# Reshaping a nanobody against a bacterial tyrosine phosphatase

Our target is the low molecular weight protein-tyrosine-phosphatase of *Streptomyces coelicolor*: MTYRVCFVCTGNICRSPMAEAVFRARVEDAGLGHLVEADSAGTGGWHEGEGADPRTEAVLADHGYGLDHAARQFQQSWFSRLDLVVALDAGHLRALRRLAPTERDAAKVRLLRSYDPAVAGGDLDVPDPYYGGRDGFEECLEMVEAASTGLLAAVREQVEGRAA

Our starting nanobody is: QVQLVESGGGLVQAGGSLRLSCAASGSIFGIRIMGWYRQAPGKQRELVAAIFRDGRLKYADSVKGRFTISRGNAKNTVYLQMNSLSVEDTAVYYCAAEAAIRYSSSGRGKSKEYWGQGTQVTVSS

Structure prediction before any mutation:
């Protein structure tokens, strides 16, 4: 029994692979690798089969994260196998909920930054870093790291509750 | 705002060819990608072909070697030449574009997708 988390942005080359890599590292550090799986996808198919953006790869490597990635378009049929679908911004949230075949599946979609207690009541989007240069990618990583702490806590609670 | 207008769909015999056109108009500064998706009945839309602002081309595996995406002289028009068509190519074909949109308050941007109305392609055996 594996708790499955999928991070979703538009192209699956910048934000969602970054979130996948960070969260996977957090899961492994917590000793939860046998109970939790993470992957990522895009709402669009523009980059299907491509690796992560070189700037995403660089920022991850510089901060000690690994990533082996090929971009994929999120499929409606995946809702049945996923426990949590983590949207990187409100536009992704709306697109994924629109795609979900049932209300139960739509309820699986949550914003990444909703897990960051420091942002409560604020802007929950992770902005597209494409125009920010290296600094924009570093800021994206900071947002992802901050949210992943709360996300790990929430996911740990779910998997430990299932096991009890 | 960006408007996308497709043309060229229709009924064609298996083994035949069609050429689709898409013209973009309006606030077209910032378009990074243009291309074609298709949606068969009961299926999710899937990418068919894309052309990037830098000239890179991308194709779905199912259409490689048969379909060719190209840009017209006006740069805001893309074409999809579809050869060796089969029944599996029957779908509504949508022109789509991705553009970067900047918001002033934080200096941050978002991507926005624009879609045409779709044009039916039907391949008869």
């Amino acid at each position: 029994m594996t708790y499955r988390v999928c991070f979703v942005c538009t192209g699956n080359i910048c934000r969602s692979p970054m979130a996948e890599a960070v969260f996977r590292a957090r899961v492994e550090d917590a000793g939860l690798g046998h109970l939790v799986e993470a992957d990522s996808a895009g709402t669009g198919g523009w980059h299907e089969g491509e690796g992560a953006d070189p700037r995403t790869e660089a920022v991850l490597a510089d901060h000690g994260y690994g990533l082996d990635h090929a971009a994929r378009q999120f499929q409606q049929s995946w809702f049945s196998r996923l426990d949590l679908v983590v949207a990187l911004d409100a536009g992704h949230l709306r697109a994924l909920r629109r795609l979900a075949p049932t209300e139960r599946d739509a309820a699986k979609v949550r914003l990444l930054r909703s897990y960051d207690p420091a942002v409560a009541g604020g802007d929950l989007d992770v902005p597209d870093p494409y125009y920010g240069g290296r600094d924009g990618f570093e800021e994206c990583l900071e947002m992802v790291e901050a949210a992943s702490t709360g996300l790990l806590a929430a996911v740990r609670e779910q998997v430990e509750g299932r096991a009890a | 705002q960006v408007q996308l207008v497709e043309s060229g769909g229709g009924l064609v015999q298996a083994g035949g060819s069609l050429r689709l056109s898409c013209a973009a108009s309006g606030s077209i500064f910032g378009i990074r990608i243009m291309g074609w998706y298709r949606q068969a009945p009961g299926k999710q839309r899937e990418l068919v072909a894309a052309i990037f602002r830098d000239g890179r081309l991308k194709y779905a595996d199912s259409v490689k070697g048969r379909f060719t995406i190209s840009r017209g002289n006006a740069k805001n028009t893309v074409y999809l030449q579809m050869n060796s068509l089969s029944v599996e190519d029957t779908a509504v074909y949508y022109c789509a574009a991705e553009a970067a949109i900047r918001y002033s308050s934080s200096g941050r941007g978002k991507s926005k997708e624009y879609w045409g109305q779709g044009t039916q392609v039907t391949v008869s055996s």

The site consists mostly of target loops, one bearing Trp46, His47 and Glu50, another spanning Asp123 to Gly132, beside a helix carrying Glu139. Every structure and effect here is computed rather than measured, with each effect reflecting how a predicted interface is rated.

Numbering is sequential along each chain. Each nanobody mutant is built from, and compared with, the best design so far, the current lead.

## Isoleucine in place of Ala96, aspartate in place of Ser111

Both positions lie in CDR3. The starting nanobody cannot be placed reliably, so its contacts are unknown. This pair is predicted to impair binding, and the placement stays uncertain.

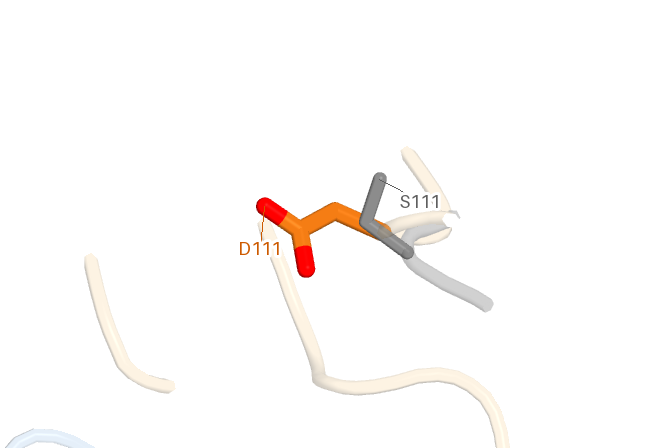
Aspartate (new, orange) in place of Ser111 (old, gray, overlaid on the new pose), with no target residues (otherwise blue) within range. Here and below, any dashes link polar atoms that lie close in one sampled model; the description keeps to bonds found in a majority of the models.

## Lysines in place of Gly30 and Arg32, tyrosine in place of Arg108

Two CDR1 mutations join one in CDR3. They are predicted to destabilize the complex, with no dependable structure to explain why.

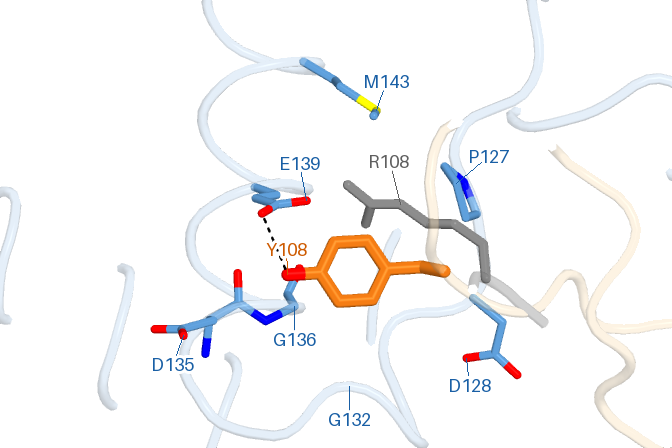
Tyrosine in place of Arg108, with target Pro127 and Glu139.

## Histidine in place of Arg32, isoleucine in place of Ala50, lysine in place of Phe52

Here a positive charge moves from CDR1 to CDR2. Predicted binding is impaired, and again we have no trustworthy contacts.

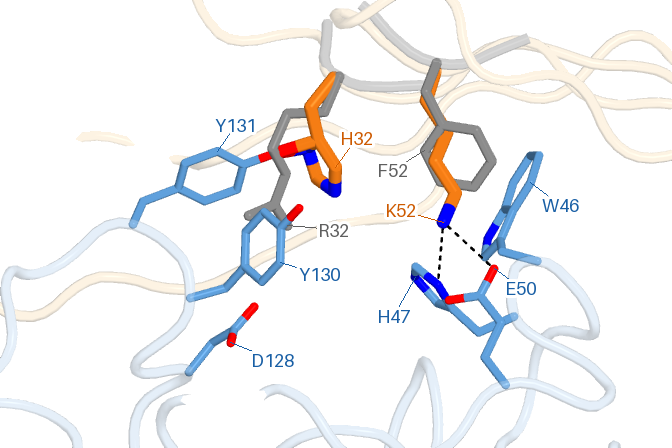
Histidine and lysine in place of Arg32 and Phe52, with target Trp46 and Tyr131.

## Arginine in place of Lys58, valine in place of Arg108

CDR2 keeps its charge while CDR3 loses one. Predicted binding is essentially unchanged, so we keep the start. Contacts do emerge: Arg58 forms a salt bridge with target Glu50, and Val108 rests against target Pro127, Pro129 and Gly136.

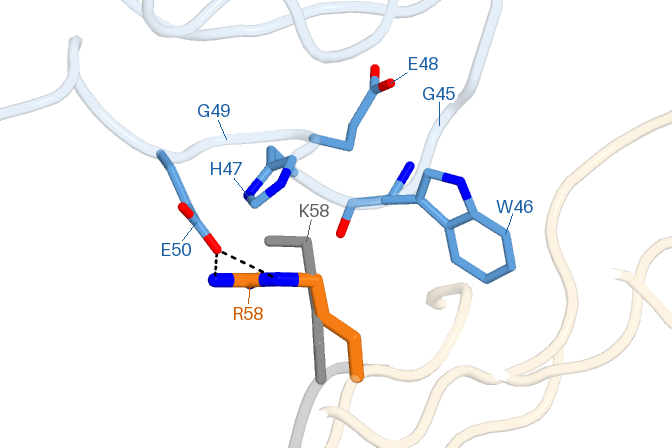
Arginine in place of Lys58, with target Trp46 and Glu50.

## Tyrosines in place of Phe52 and Arg108, lysine in place of Arg56

Two conservative CDR2 mutations accompany a new ring in CDR3. The combination is predicted to destabilize the complex, for reasons the unsettled pose cannot reveal.

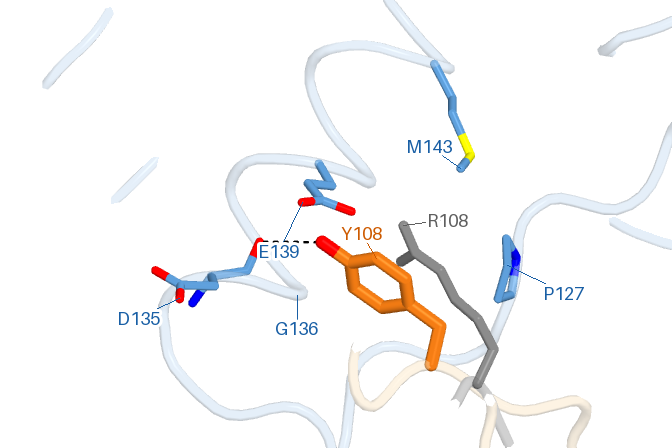
Tyrosine in place of Arg108, with target Pro127 and Met143.

## Tyrosine in place of Gly109, threonine in place of Ser111

Both CDR3 residues grow. This mutant is predicted to improve binding and becomes the current lead. Tyr109 makes a backbone-to-backbone hydrogen bond with target Asp128, and both new residues touch target Tyr131. Replacing flexible glycine may also steady the loop.

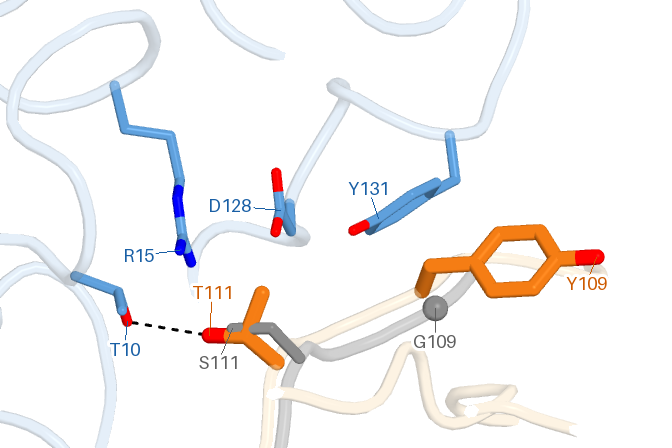
Tyrosine and threonine in place of Gly109 and Ser111, with target Asp128 and Tyr131.

## Valine in place of Lys58, lysine in place of Arg108, histidine in place of Lys110

The outgoing residues form salt bridges with target Glu50, Glu139 and Asp125, respectively. These mutations are predicted to impair binding severely. The pose becomes uncertain, perhaps because several charge pairs are disturbed together.

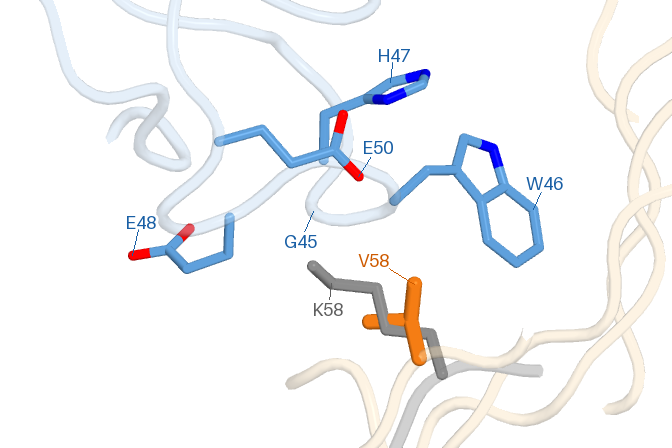
Valine in place of Lys58, with target His47 and Glu50.

## Phenylalanine in place of Gly35, tryptophan in place of Lys58, tyrosine in place of Glu113

All three meet target Trp46: CDR1's Gly35 grazes it, Lys58 leans on it, and CDR3's Glu113 hydrogen-bonds to it. The complex is predicted to be greatly destabilized. No reliable placement survives, possibly through crowding by three aromatics.

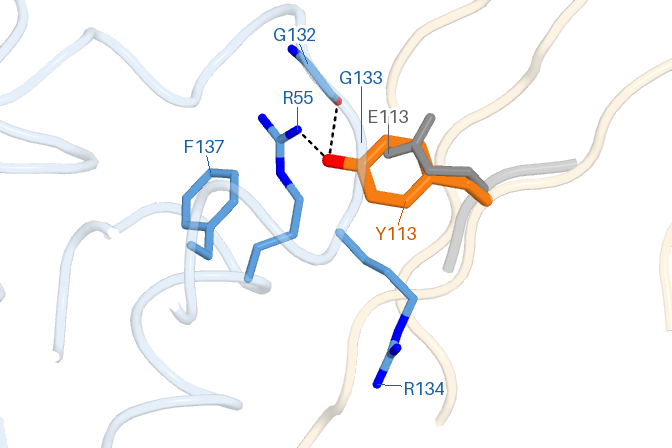
Tyrosine in place of Glu113, the old binder overlaid on the new pose, with target Arg55, Arg134 and Phe137.

## Tyrosine in place of Lys58, asparagine in place of Lys110

These lysines pair with target Glu50 and Asp125. Replacing them is predicted to impair binding sharply. The nanobody loses its defined position, suggesting that one or both charges help anchor it.

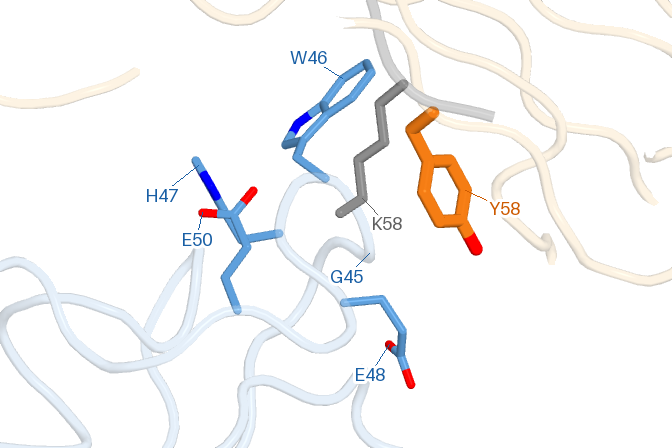
Tyrosine in place of Lys58, with target Glu48 and Glu50.

## Glutamine in place of Arg32, leucine in place of Glu113

Arg32 lies against target Tyr131, and Glu113 hydrogen-bonds to target Trp46. The pair is predicted to stabilize the complex, and we carry both forward. Gln32 keeps the tyrosine contact, while Leu113 covers the tryptophan and binder Glu98 takes over the hydrogen bond. The indole plausibly benefits from having both nonpolar and polar partners.

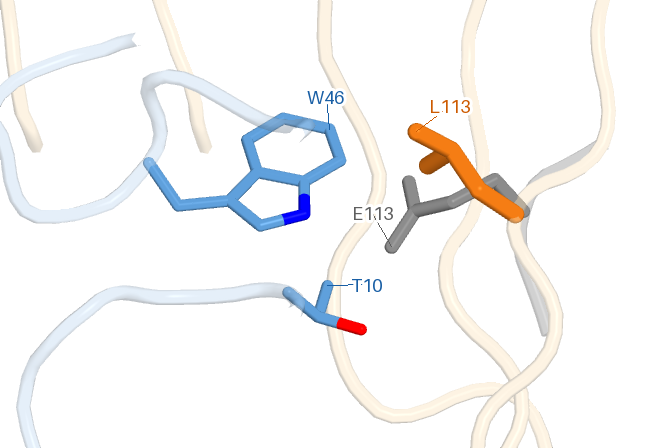
Leucine in place of Glu113, with target Thr10 and Trp46.

## Valine in place of Gln32, arginine in place of Lys58, tyrosine in place of Glu98

Gln32 touches target Tyr131, Lys58 pairs with target Glu50, and CDR3's Glu98 hydrogen-bonds to target Trp46 and Tyr131. We see a large predicted destabilization. The pose is unresolved, perhaps from losing Glu98's bridge between two target loops.

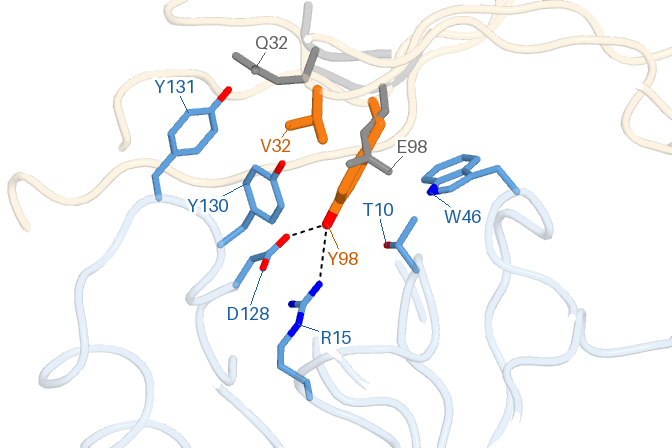
Valine and tyrosine in place of Gln32 and Glu98, with target Trp46 and Tyr131.

## Isoleucines in place of Ala96 and Leu113, glutamate in place of Tyr103

Within CDR3, Ala96 and Leu113 contact target Trp46, while Tyr103 brushes target Asp123 and Pro127. Predicted binding is badly impaired. Ile96 still reaches the tryptophan, but Ile113 only skims target Thr10, and Glu103 has no lasting partner. Isoleucine's branching may fit poorly around the indole.

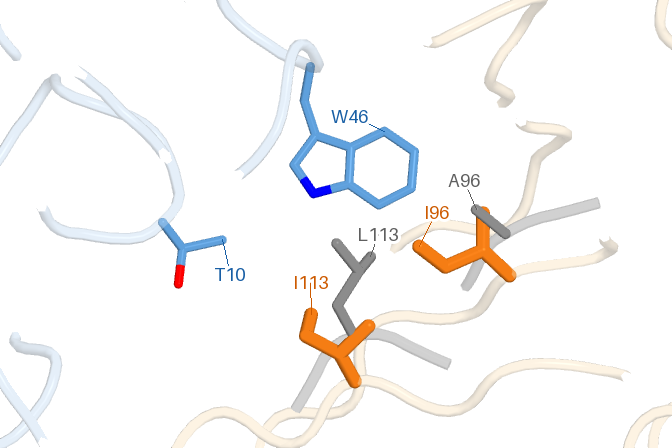
Isoleucines in place of Ala96 and Leu113, with target Thr10 and Trp46.

## Isoleucine in place of Ala96, phenylalanine in place of Ala97

Ala96 touches target Trp46, while its neighbor makes no consistent contact. Enlarging both is predicted to destabilize the complex greatly. The placement turns unreliable, possibly for lack of room.

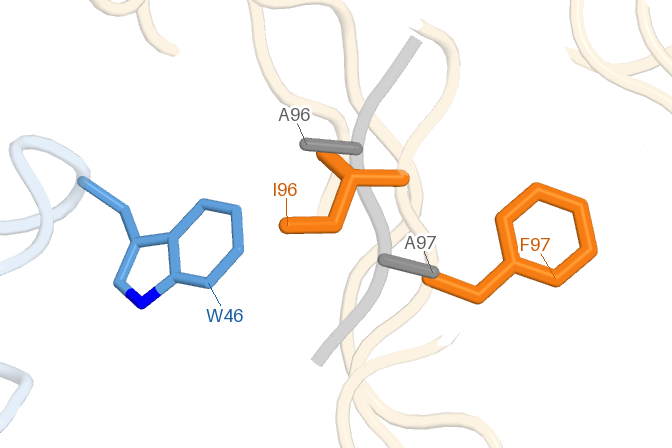
Isoleucine and phenylalanine in place of Ala96 and Ala97, with target Trp46.

## Threonine in place of Ser106, isoleucine in place of Tyr109

In CDR3, Ser106 has no regular partner, while Tyr109 lies against target Tyr131 and Gly132. This mutant is predicted to impair binding. Ile109 keeps the backbone hydrogen bond but loses the glycine contact, and binder Thr111 leaves target Tyr131. The aromatic ring may organize nearby packing.

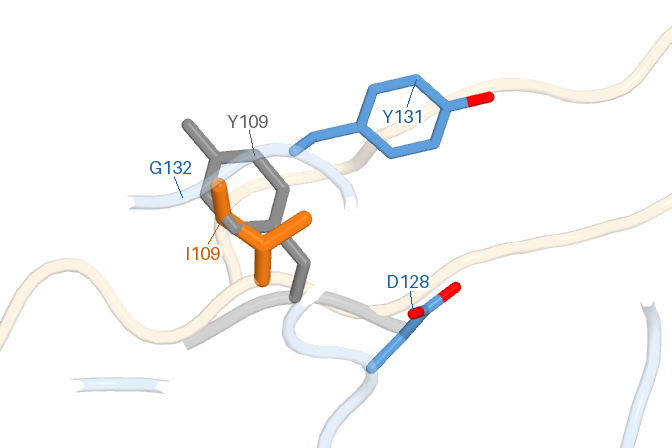
Isoleucine in place of Tyr109, with target Asp128, Tyr131 and Gly132.

## Phenylalanine in place of Glu98, glutamine in place of Tyr103

Glu98 links target Trp46 and Tyr131, and Tyr103 grazes target Asp123 and Pro127. The prediction is a severe impairment of binding. No clear pose remains, perhaps because phenylalanine cannot supply glutamate's hydrogen bonds.

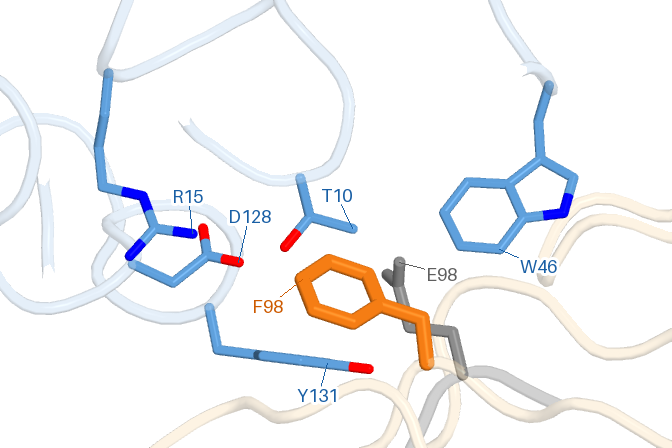
Phenylalanine in place of Glu98, with target Trp46 and Tyr131.

## Aspartate in place of Phe29, serine in place of Gly30, leucine in place of Arg108

The two CDR1 residues make no sustained contact, while Arg108 touches target Pro127 and pairs with target Glu139. This mutant is predicted to stabilize the complex greatly and becomes the current lead.

Leu108 nestles against target Pro127, Pro129, Gly136 and Glu139. Binder Arg56 and Tyr103 gain hydrogen bonds to target Tyr130 and Asp123, respectively. Nonpolar packing probably suits this patch better than an exposed salt bridge, although Asp29 and Ser30, still without partners, could contribute indirectly.

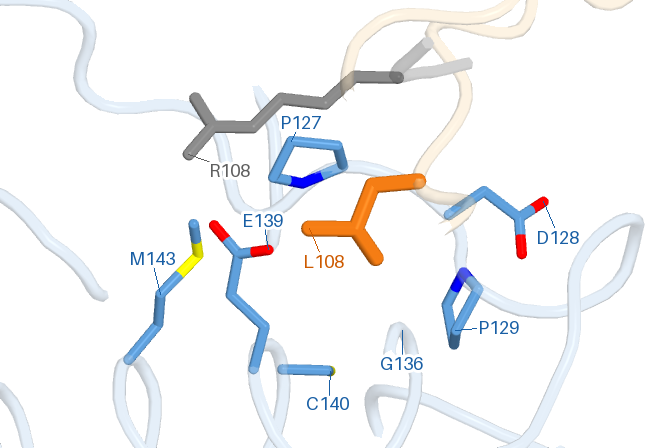
Leucine in place of Arg108, with target Pro127, Pro129 and Glu139.

## Tryptophan in place of Lys58, histidine in place of Gly107

Lys58 engages target His47, Glu48 and Glu50, while CDR3's Gly107 skims the surface around target Gly132. Predicted binding is strongly impaired. Trp58 holds the backbone of target Glu48 but lacks the salt bridge, and His107 meets target Gly132, Gly133 and Asp135. Binder Tyr37, Arg56 and Glu98 each lose a hydrogen bond, and the new contacts apparently cannot compensate.

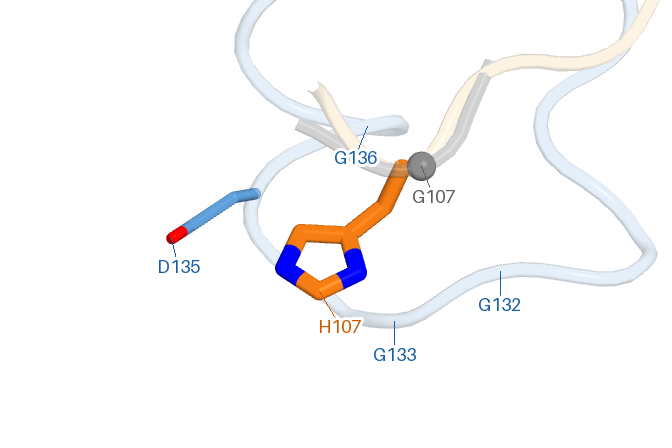
Histidine in place of Gly107, with target Gly132, Gly133 and Asp135.

## Asparagine in place of Gln32, proline in place of Tyr103, arginine in place of Leu108

Gln32 touches target Tyr131, Tyr103 bonds to target Asp123, and Leu108 covers the proline patch. These mutations are predicted to destabilize the complex greatly. Asn32 adds a hydrogen bond, but Pro103 loses contact. Arg108 regains its salt bridge while packing less and approaching target Arg113, which may repel it.

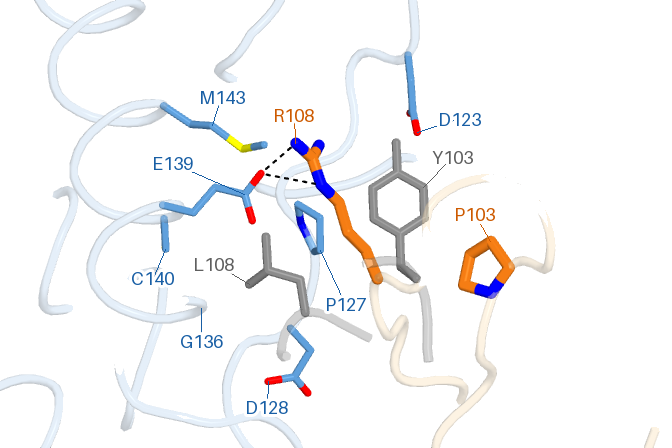
Proline and arginine in place of Tyr103 and Leu108, with target Asp123, Pro127 and Glu139.

## What this target wants

The best design carries Asp29, Ser30, Gln32, Leu108, Tyr109, Thr111 and Leu113. Together they are predicted to improve binding greatly over the start, with a confidently modelled interface: QVQLVESGGGLVQAGGSLRLSCAASGSIDSIQIMGWYRQAPGKQRELVAAIFRDGRLKYADSVKGRFTISRGNAKNTVYLQMNSLSVEDTAVYYCAAEAAIRYSSSGLYKTKLYWGQGTQVTVSS

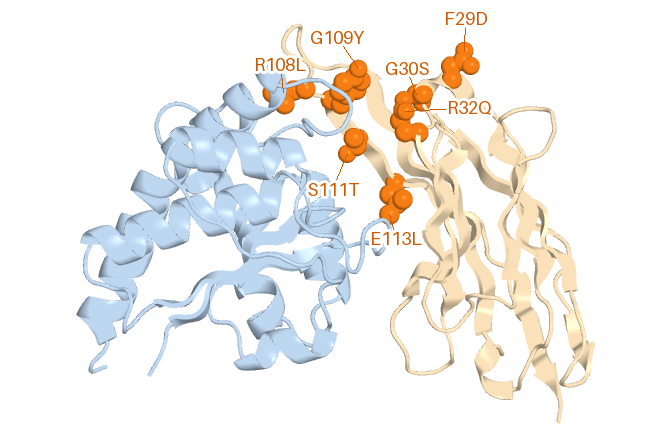
The final complex, target pale blue and binder pale orange, with mutated side chains as orange spheres.

Since mutations always come in groups, individual preferences remain inferences. The predictions favor surrounding target Trp46 with the binder's small Ala96, nonpolar Leu113, and framework Tyr37 and Leu47. They favor glutamate at binder position 98, bridging that tryptophan and target Tyr131, with Gln32, Tyr109 and Thr111 against the tyrosine.

They also favor leucine at 108 for the target's proline patch, tyrosine at 103 for target Asp123, and lysines at 58 and 110 for the acidic loops. They argue against removing those lysines, adding bulk around 96, putting aromatics at 98, or choosing a positive charge or tyrosine at 108.